Engineer: The target is a DUF7344 domain-containing protein from Natrialba, possibly just one domain of it: MDNWEGMFLDSVYDMLSETRCRYVLYHLNEVEETTVKELARVVTRREQDKPDEDNVTISLIHDHLPRLAGVGVIDYERANGTVETTDRFDPARETIERSKRTELEGGSSSTELTENR

The starting nanobody, numbered sequentially along its chain, is: QVQLQESGGGLVQAGGSLRLSCAASGSILSSNVVDWDRQAPGKQRELVATITSSGSTAYADSVKGRFTISRDNAKNTVYLQMNSLKPEDTAVYYCNAIWFTESGPYTVYWGQGTQVTVSS

Modelled complex:
């Protein structure tokens, strides 16, 4: 693995260390394309502390989405708030899915862990 | 149509203060996310401060503790109070407003900018 690939992988783990980045990545793994507004609603609904949606929104616009785009895993268009996965998202998918299983399925009650139909 | 007008820029000595204003027609600023960005010569535009319709705020690290963003809904105006100004704060400051749809793409309305020059 060359130095670029090692730096990319480190960046993926850094993003997964943050709760808000994890919930963004989990949603993008499912839908591939979304908007800031949809992400803000999803993150607000899923985070345990029930954060304020407006605070989530500004953190996505100005912090989390720019950082994920800088890693190269998403295309984030700040002019209109659209977000899409890139080809560089694919190498991270298995790690994201394992993280989701651990966080949402392994530590939660069975009534809260409903898979897609 | 939405029109944003920045004002309050100018020349100030280091350590001084300025207050920038961003006024809009209608209620656009009271209902949306409003950002102040800046762009120094030869540099990329950067976020300075942001405020939501509920009053939540965030700041760039370089201005925390010195700048305060606020809004006055009755005047449909957003302010940037800039204290303890440094030569490094010299830039064109832009107001912009982010208009959200329910779940689709949003729109950004841009101001024309106001020059701030901080002399040493």
């Amino acid at each position: 693995m060359d130095n670029w690939e090692g730096m990319f992988l480190d960046s993926v783990y850094d993003m997964l260390s943050e709760t808000r980045c994890r919930y963004v990545l989990y949603h993008l793994n499912e839908v591939e394309e979304t908007t800031v507004k949809e992400l803000a609603r999803v993150v607000t609904r899923r985070e345990q502390d029930k954060p304020d949606e407006d605070n989530v929104t500004i953190s996505l616009i100005h912090d989390h989405l720019p950082r994920l785009a800088g890693v190269g895993v998403i295309d984030y268009e700040r002019a209109n708030g659209t977000v899409e996965t890139t080809d560089r998202f694919d190498p991270a998918r298995e790690t994201i899915e394992r993280s989701k299983r651990t966080e949402l399925e392994g530590g939660s009650s069975s009534t809260e862990l409903t898979e897609n139909r | 149509q939405v029109q944003l007008q920045e004002s309050g820029g100018g020349l100030v000595q280091a350590g001084g203060s300025l207050r920038l204003s961003c006024a809009a027609s209608g209620s656009i600023l009271s209902s949306n996310v409003v950002d102040w960005d800046r762009q120094a010569p030869g540099k990329q535009r950067e976020l300075v401060a942001t405020i939501t319709s509920s009053g939540s705020t965030a700041y760039a690290d370089s201005v925390k503790g010195r700048f305060t963003i606020s809004r006055d809904n009755a005047k449909n105006t957003v302010y940037l109070q800039m204290n303890s100004l440094k030569p490094e704060d010299t830039a064109v400051y832009y107001c912009n407003a982010i208009w959200f749809t329910e779940s689709g793409p949003y729109t950004v309305y841009w101001g024309q900018g106001t020059q701030v020059t901080v002399s040493s």

How does it sit?

Analyst: CDR1 and CDR2 lie against a target helix carrying D54, I58 and H62, while CDR3 reaches the target's loop around R78 to N80. All structures and binding changes here are computed predictions, not observations. Each step mutates the parent, meaning the best design so far.

Engineer: What about T52→A/E102→P? CDR2's T52 rests on target D54 and I58, and CDR3's E102 hydrogen-bonds through its backbone to target R41.

Analyst: It ranks far lower, with no reliable pose. Alanine removes a hydroxyl and proline constrains the backbone, so either could be responsible.

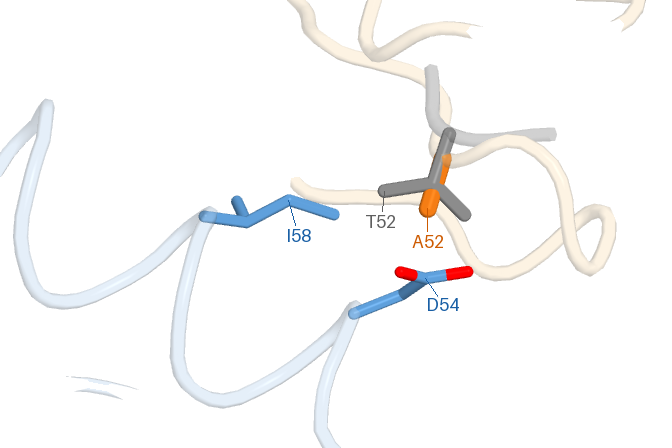
T52→A beside target D54 and I58, with old side chains gray, new ones orange and target residues blue. Each close-up shows one of several predicted models, with close polar atoms joined by dashes; the text follows the consensus of the predictions, so the two can differ.

Engineer: And F100→Y/E102→P? F100, in CDR3, lies against target T57 and I61.

Analyst: Computed binding drops sharply, again without a dependable pose. Proline is the shared suspect, though neither step isolates it.

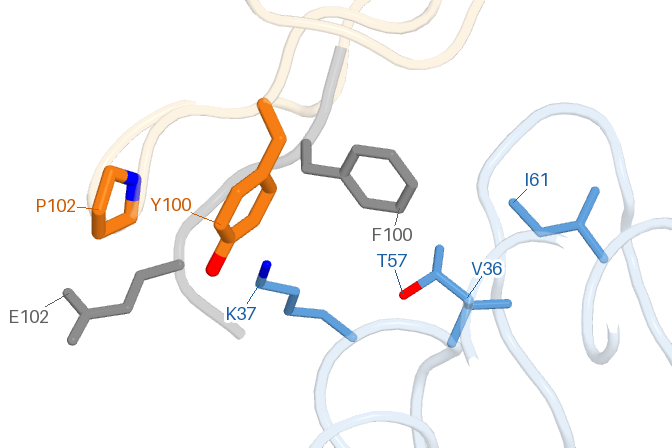
F100→Y/E102→P laid onto the parent's pose, near target V36, K37, T57 and I61.

Engineer: Take A58→L/V108→I. CDR2's A58 only grazes target I58, and CDR3's V108 contacts target A79.

Analyst: This ranks higher and becomes the parent. L58 now sits against target I58, while I108 keeps the A79 contact. The larger side chains probably bury more nonpolar surface.

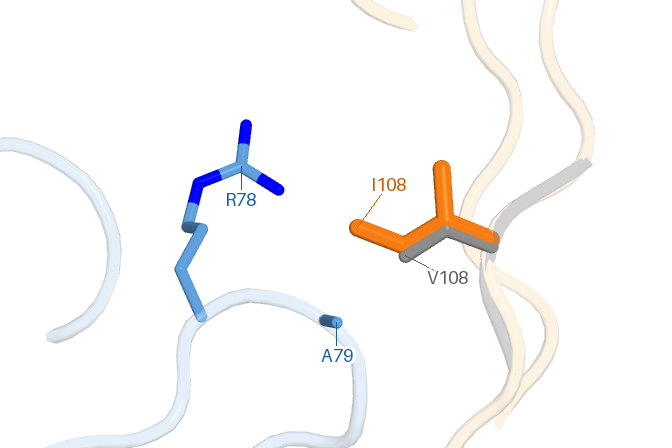
V108→I beside target R78 and A79.

Engineer: What does T52→S/Y106→Q do? T52 touches target D54 and I58. CDR3's Y106 contacts target V36 and R78 through G81, and hydrogen-bonds to the R78 and N80 backbones.

Analyst: It is predicted to destabilize the complex. Q106 keeps both hydrogen bonds but packs only against target N80 and G81, and S52 loses target I58. Nearby CDR3 contacts also go, suggesting the aromatic ring helps seat that loop.

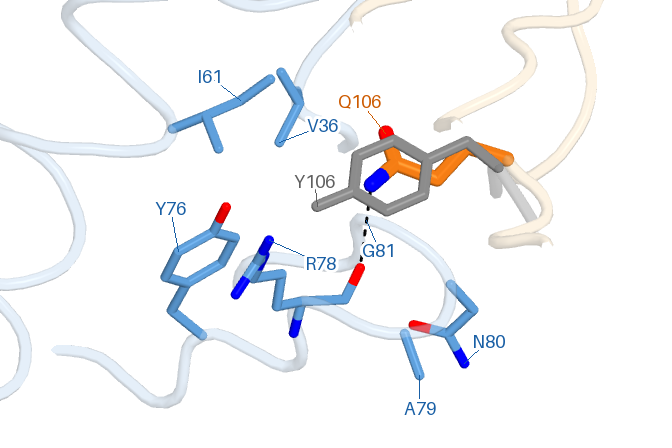
Y106→Q among target V36, I61, Y76 and R78 to G81.

Engineer: How about V33→L/T52→S? Both old residues touch target I58, V33 from CDR1, and T52 also meets target D54.

Analyst: Computed binding goes up, and both mutations carry forward. L33 stays on target I58, perhaps covering it better, and S52 gains a hydrogen bond to target D54. Serine's success here points to Y106→Q as the previous step's liability.

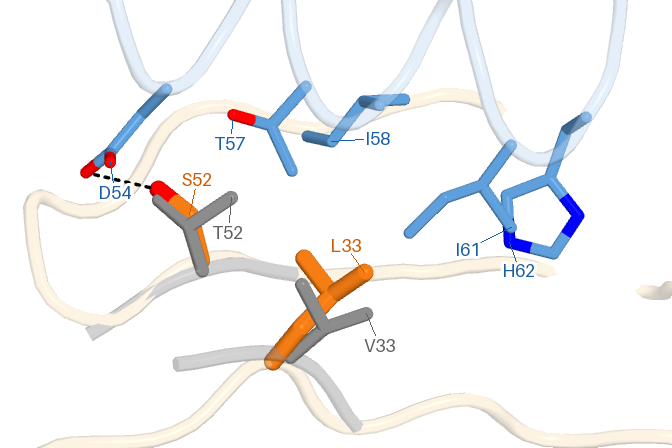
V33→L/T52→S near target D54, T57, I58, I61 and H62.

Engineer: Consider S52→R/E102→Q/I108→A. The old residues meet target D54, R41 and A79, respectively.

Analyst: The variant ranks much lower and has no trustworthy pose. Arginine could complement the aspartate but may be too bulky here, while alanine offers less packing surface. The causes can't be separated.

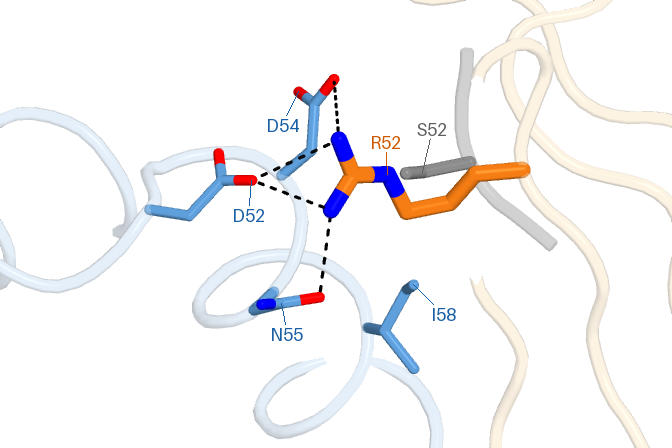
S52→R near target D52, D54, N55 and I58.

Engineer: And L33→Y/S56→T/T101→N? L33 covers target I58, CDR2's S56 hydrogen-bonds to target D52 and N55, and CDR3's T101 brushes target K37.

Analyst: Computed binding goes down. Y33 adds a hydrogen bond to target D54, and N101 still scarcely reaches target K37. T56 trades both hydrogen bonds for packing on target N55 and I58, and E102 loses target R41. The lost polar contacts may outweigh the gains.

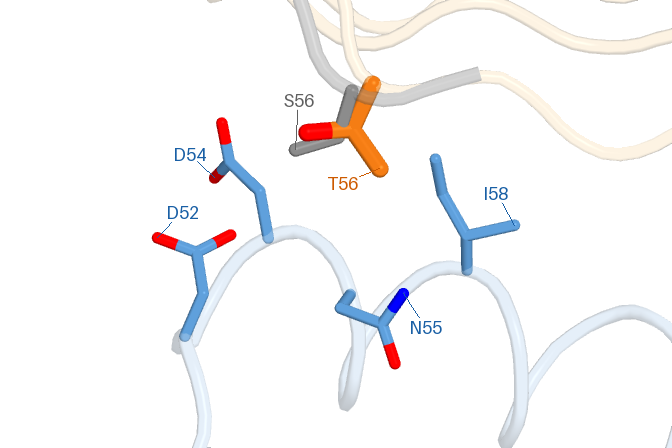
S56→T near target D52, D54, N55 and I58.

Engineer: What about D35→T/S103→R/I108→S? CDR1's D35 hydrogen-bonds to target H62 and forms a salt bridge with target R78. CDR3's S103 makes a backbone hydrogen bond with target T35, and I108 touches target A79.

Analyst: Strong destabilization is predicted, and the pose is uncertain. Plausibly, it hurts to remove an acid and a hydrophobic contact while adding positive charge near target K37 and R41.

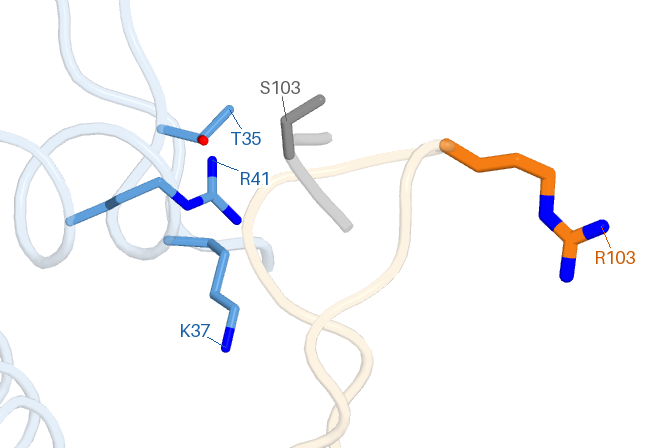
S103→R laid onto the parent's pose, near target T35, K37 and R41.

Engineer: Now I98→T/S103→L/I108→E. These CDR3 residues contact target I61, T35 and A79, respectively.

Analyst: This ranks far below the parent, with no credible pose. Two hydrophobic side chains become polar, which could undermine packing, though leucine at 103 may also contribute.

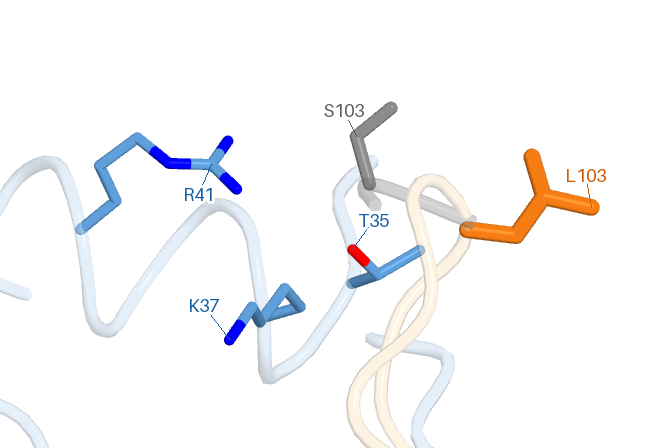
S103→L laid onto the parent's pose, near target T35, K37 and R41.

Engineer: How does D35→S/I108→M fare? D35 engages target H62 and R78, and I108 rests on target A79.

Analyst: Computed binding is about level, so the parent stays. S35 hardly reaches either partner, but the nanobody's D37 takes over the salt bridge, and M108 lies against both target R78 and A79. Those replacements may offset the loss.

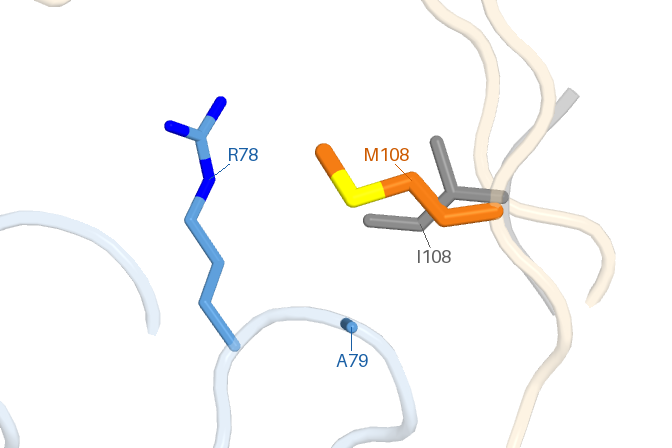
I108→M beside target R78 and A79.

Engineer: And S103→N/Y106→A? S103 bonds to target T35, while Y106 spans target V36 and the R78 loop.

Analyst: The ranking falls steeply. N103 makes no lasting contact, A106 retains only target N80, and P105 leaves target T82. Alanine probably leaves the ring's space unfilled, though the T35 bond is lost too.

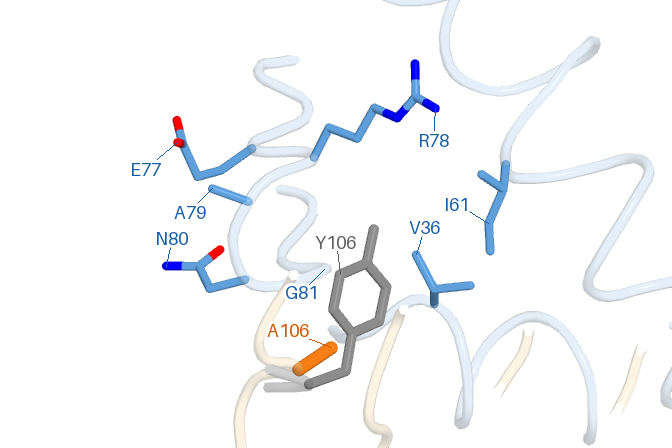
Y106→A among target V36, I61 and E77 to G81.

Engineer: Take S31→A/N32→K/T107→V, two mutations in CDR1 and one in CDR3. None of the old residues touches the target consistently.

Analyst: They are predicted to stabilize the complex, and this becomes the parent. K32 forms a salt bridge with target D54, while A31 and V107 stay out of contact. CDR3 also shifts: F100 leaves target T57 and I61 for V36, T101 gains a backbone bond to target K37, Y106 adds a bond to target R78, and E102 releases target R41. The charge pair is an attractive explanation, but it isn't isolated.

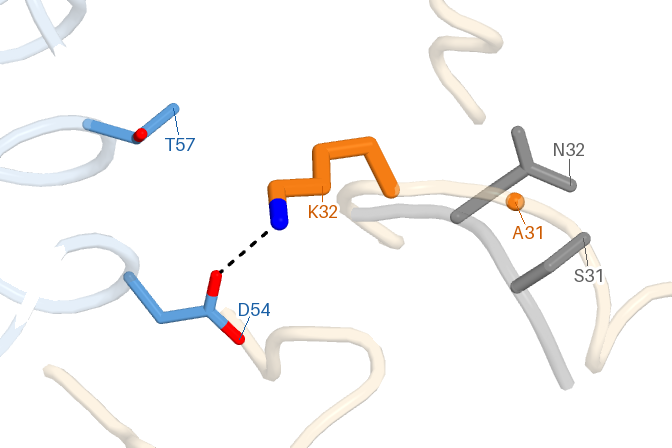
N32→K and S31→A near target D54 and T57.

Engineer: What about S53→Q/Y106→N? CDR2's S53 skims target D54, and Y106 contacts target V36, I61 and R78 through G81.

Analyst: It ranks lower. Q53 remains marginal, while N106 holds only target N80 and G81, and P105 again loses target T82. A short amide seems unable to replace the ring.

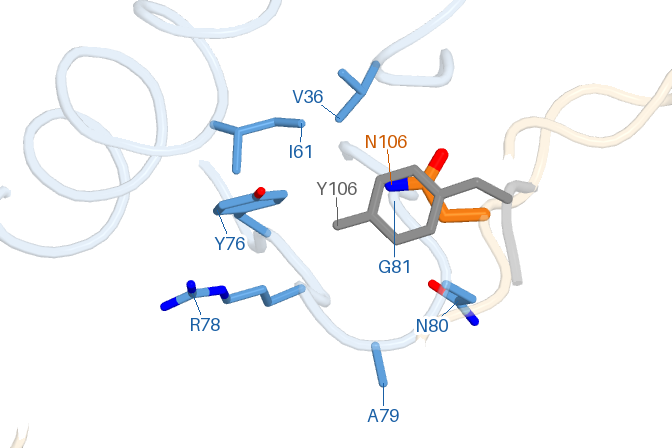
Y106→N among target V36, I61, Y76 and R78 to G81.

Engineer: And K32→N/Y106→Q? K32 pairs with target D54, and Y106 has those same broad contacts.

Analyst: Computed binding goes down a long way. N32 has no stable partner, and Q106 loses much of the ring's packing. A new salt bridge from E102 to target K37 doesn't compensate. The drop exceeds the earlier one with Y106→Q, consistent with K32 mattering, although the parents and accompanying mutations differ.

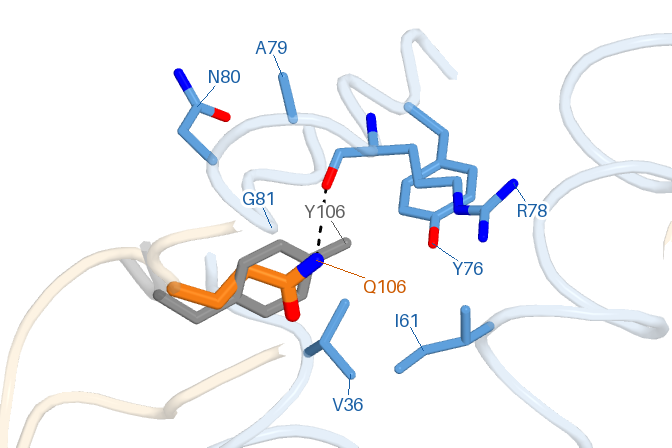
Y106→Q beside target V36, I61, Y76 and R78 to G81.

Engineer: Consider L58→R/I98→L. L58 lies on target I58, and I98 now only brushes target I61 and R78.

Analyst: The ranking is essentially unchanged, and the parent is kept. R58 preserves the packing and adds a salt bridge to target D63, while L98 stays peripheral and Y106 gains a hydrogen bond to target Y76. The contacts don't explain why these additions bring no gain.

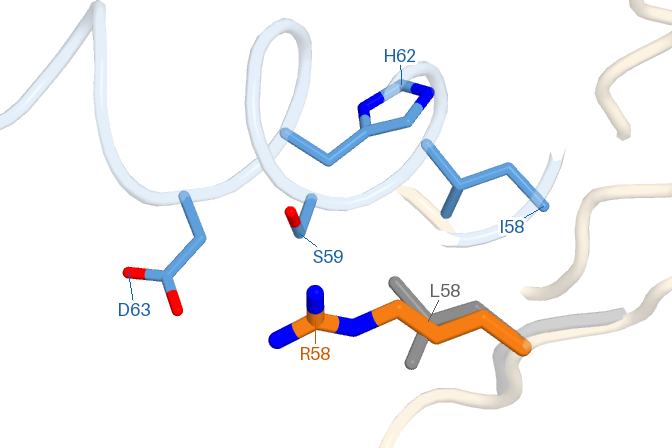
L58→R near target I58, S59, H62 and D63.

Engineer: What does T50→D/Y106→Q do? CDR2's T50 sits against target I58 and H62, and Y106 against target V36, I61 and the R78 loop.

Analyst: A large destabilization is predicted, with no settled pose. Putting a charge against isoleucine may compound the loss of the ring.

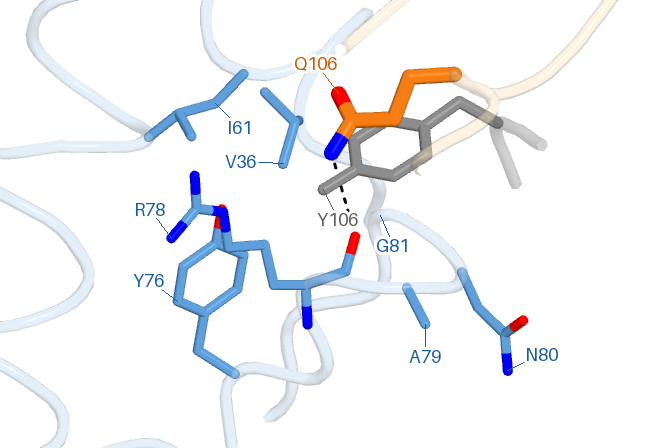
Y106→Q near target V36, I61, Y76 and R78 to G81.

Engineer: Which design comes out best?

Analyst: The one carrying S31→A/N32→K/V33→L/T52→S/A58→L/T107→V/V108→I, which ranks far above the start and has a confidently predicted interface: QVQLQESGGGLVQAGGSLRLSCAASGSILSAKLVDWDRQAPGKQRELVATISSSGSTLYADSVKGRFTISRDNAKNTVYLQMNSLKPEDTAVYYCNAIWFTESGPYVIYWGQGTQVTVSS

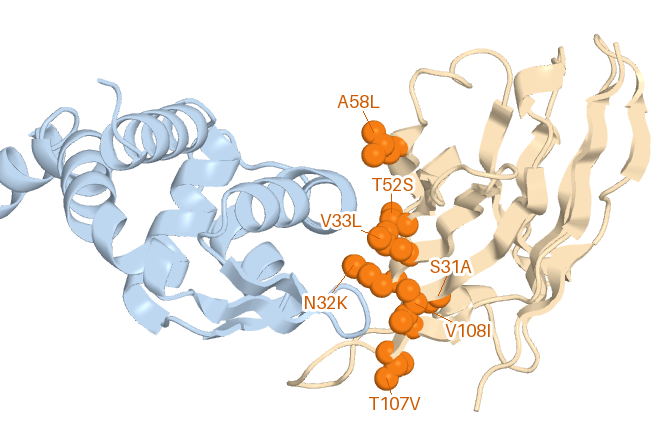
The whole final complex, with the target pale blue, the nanobody pale orange and side chains that differ from the start as orange spheres.

Engineer: So what does this target want from a binder?

Analyst: The predictions favor nonpolar cover for target I58, from the nanobody's L33 and L58 alongside T50, with arginine tolerated at 58. Around the target's D52, D54 and N55, they favor lysine at binder position 32 and small hydroxyl side chains, the serines at 52, 54 and 56. Target R78 appears to suit a nearby acid, either D35 or D37.

In CDR3, they favor tyrosine at 106, whose ring bridges target V36, I61 and the R78 loop, and a sizable hydrophobic residue at 108, isoleucine or methionine, against target A79. Every variant replacing Y106 ranks lower.

The other changes to avoid are proline at 102, aspartate at 50, alanine or arginine at 52, replacements of S103, and small or charged residues at 108. Each appears only alongside other mutations, so these warnings are inferences.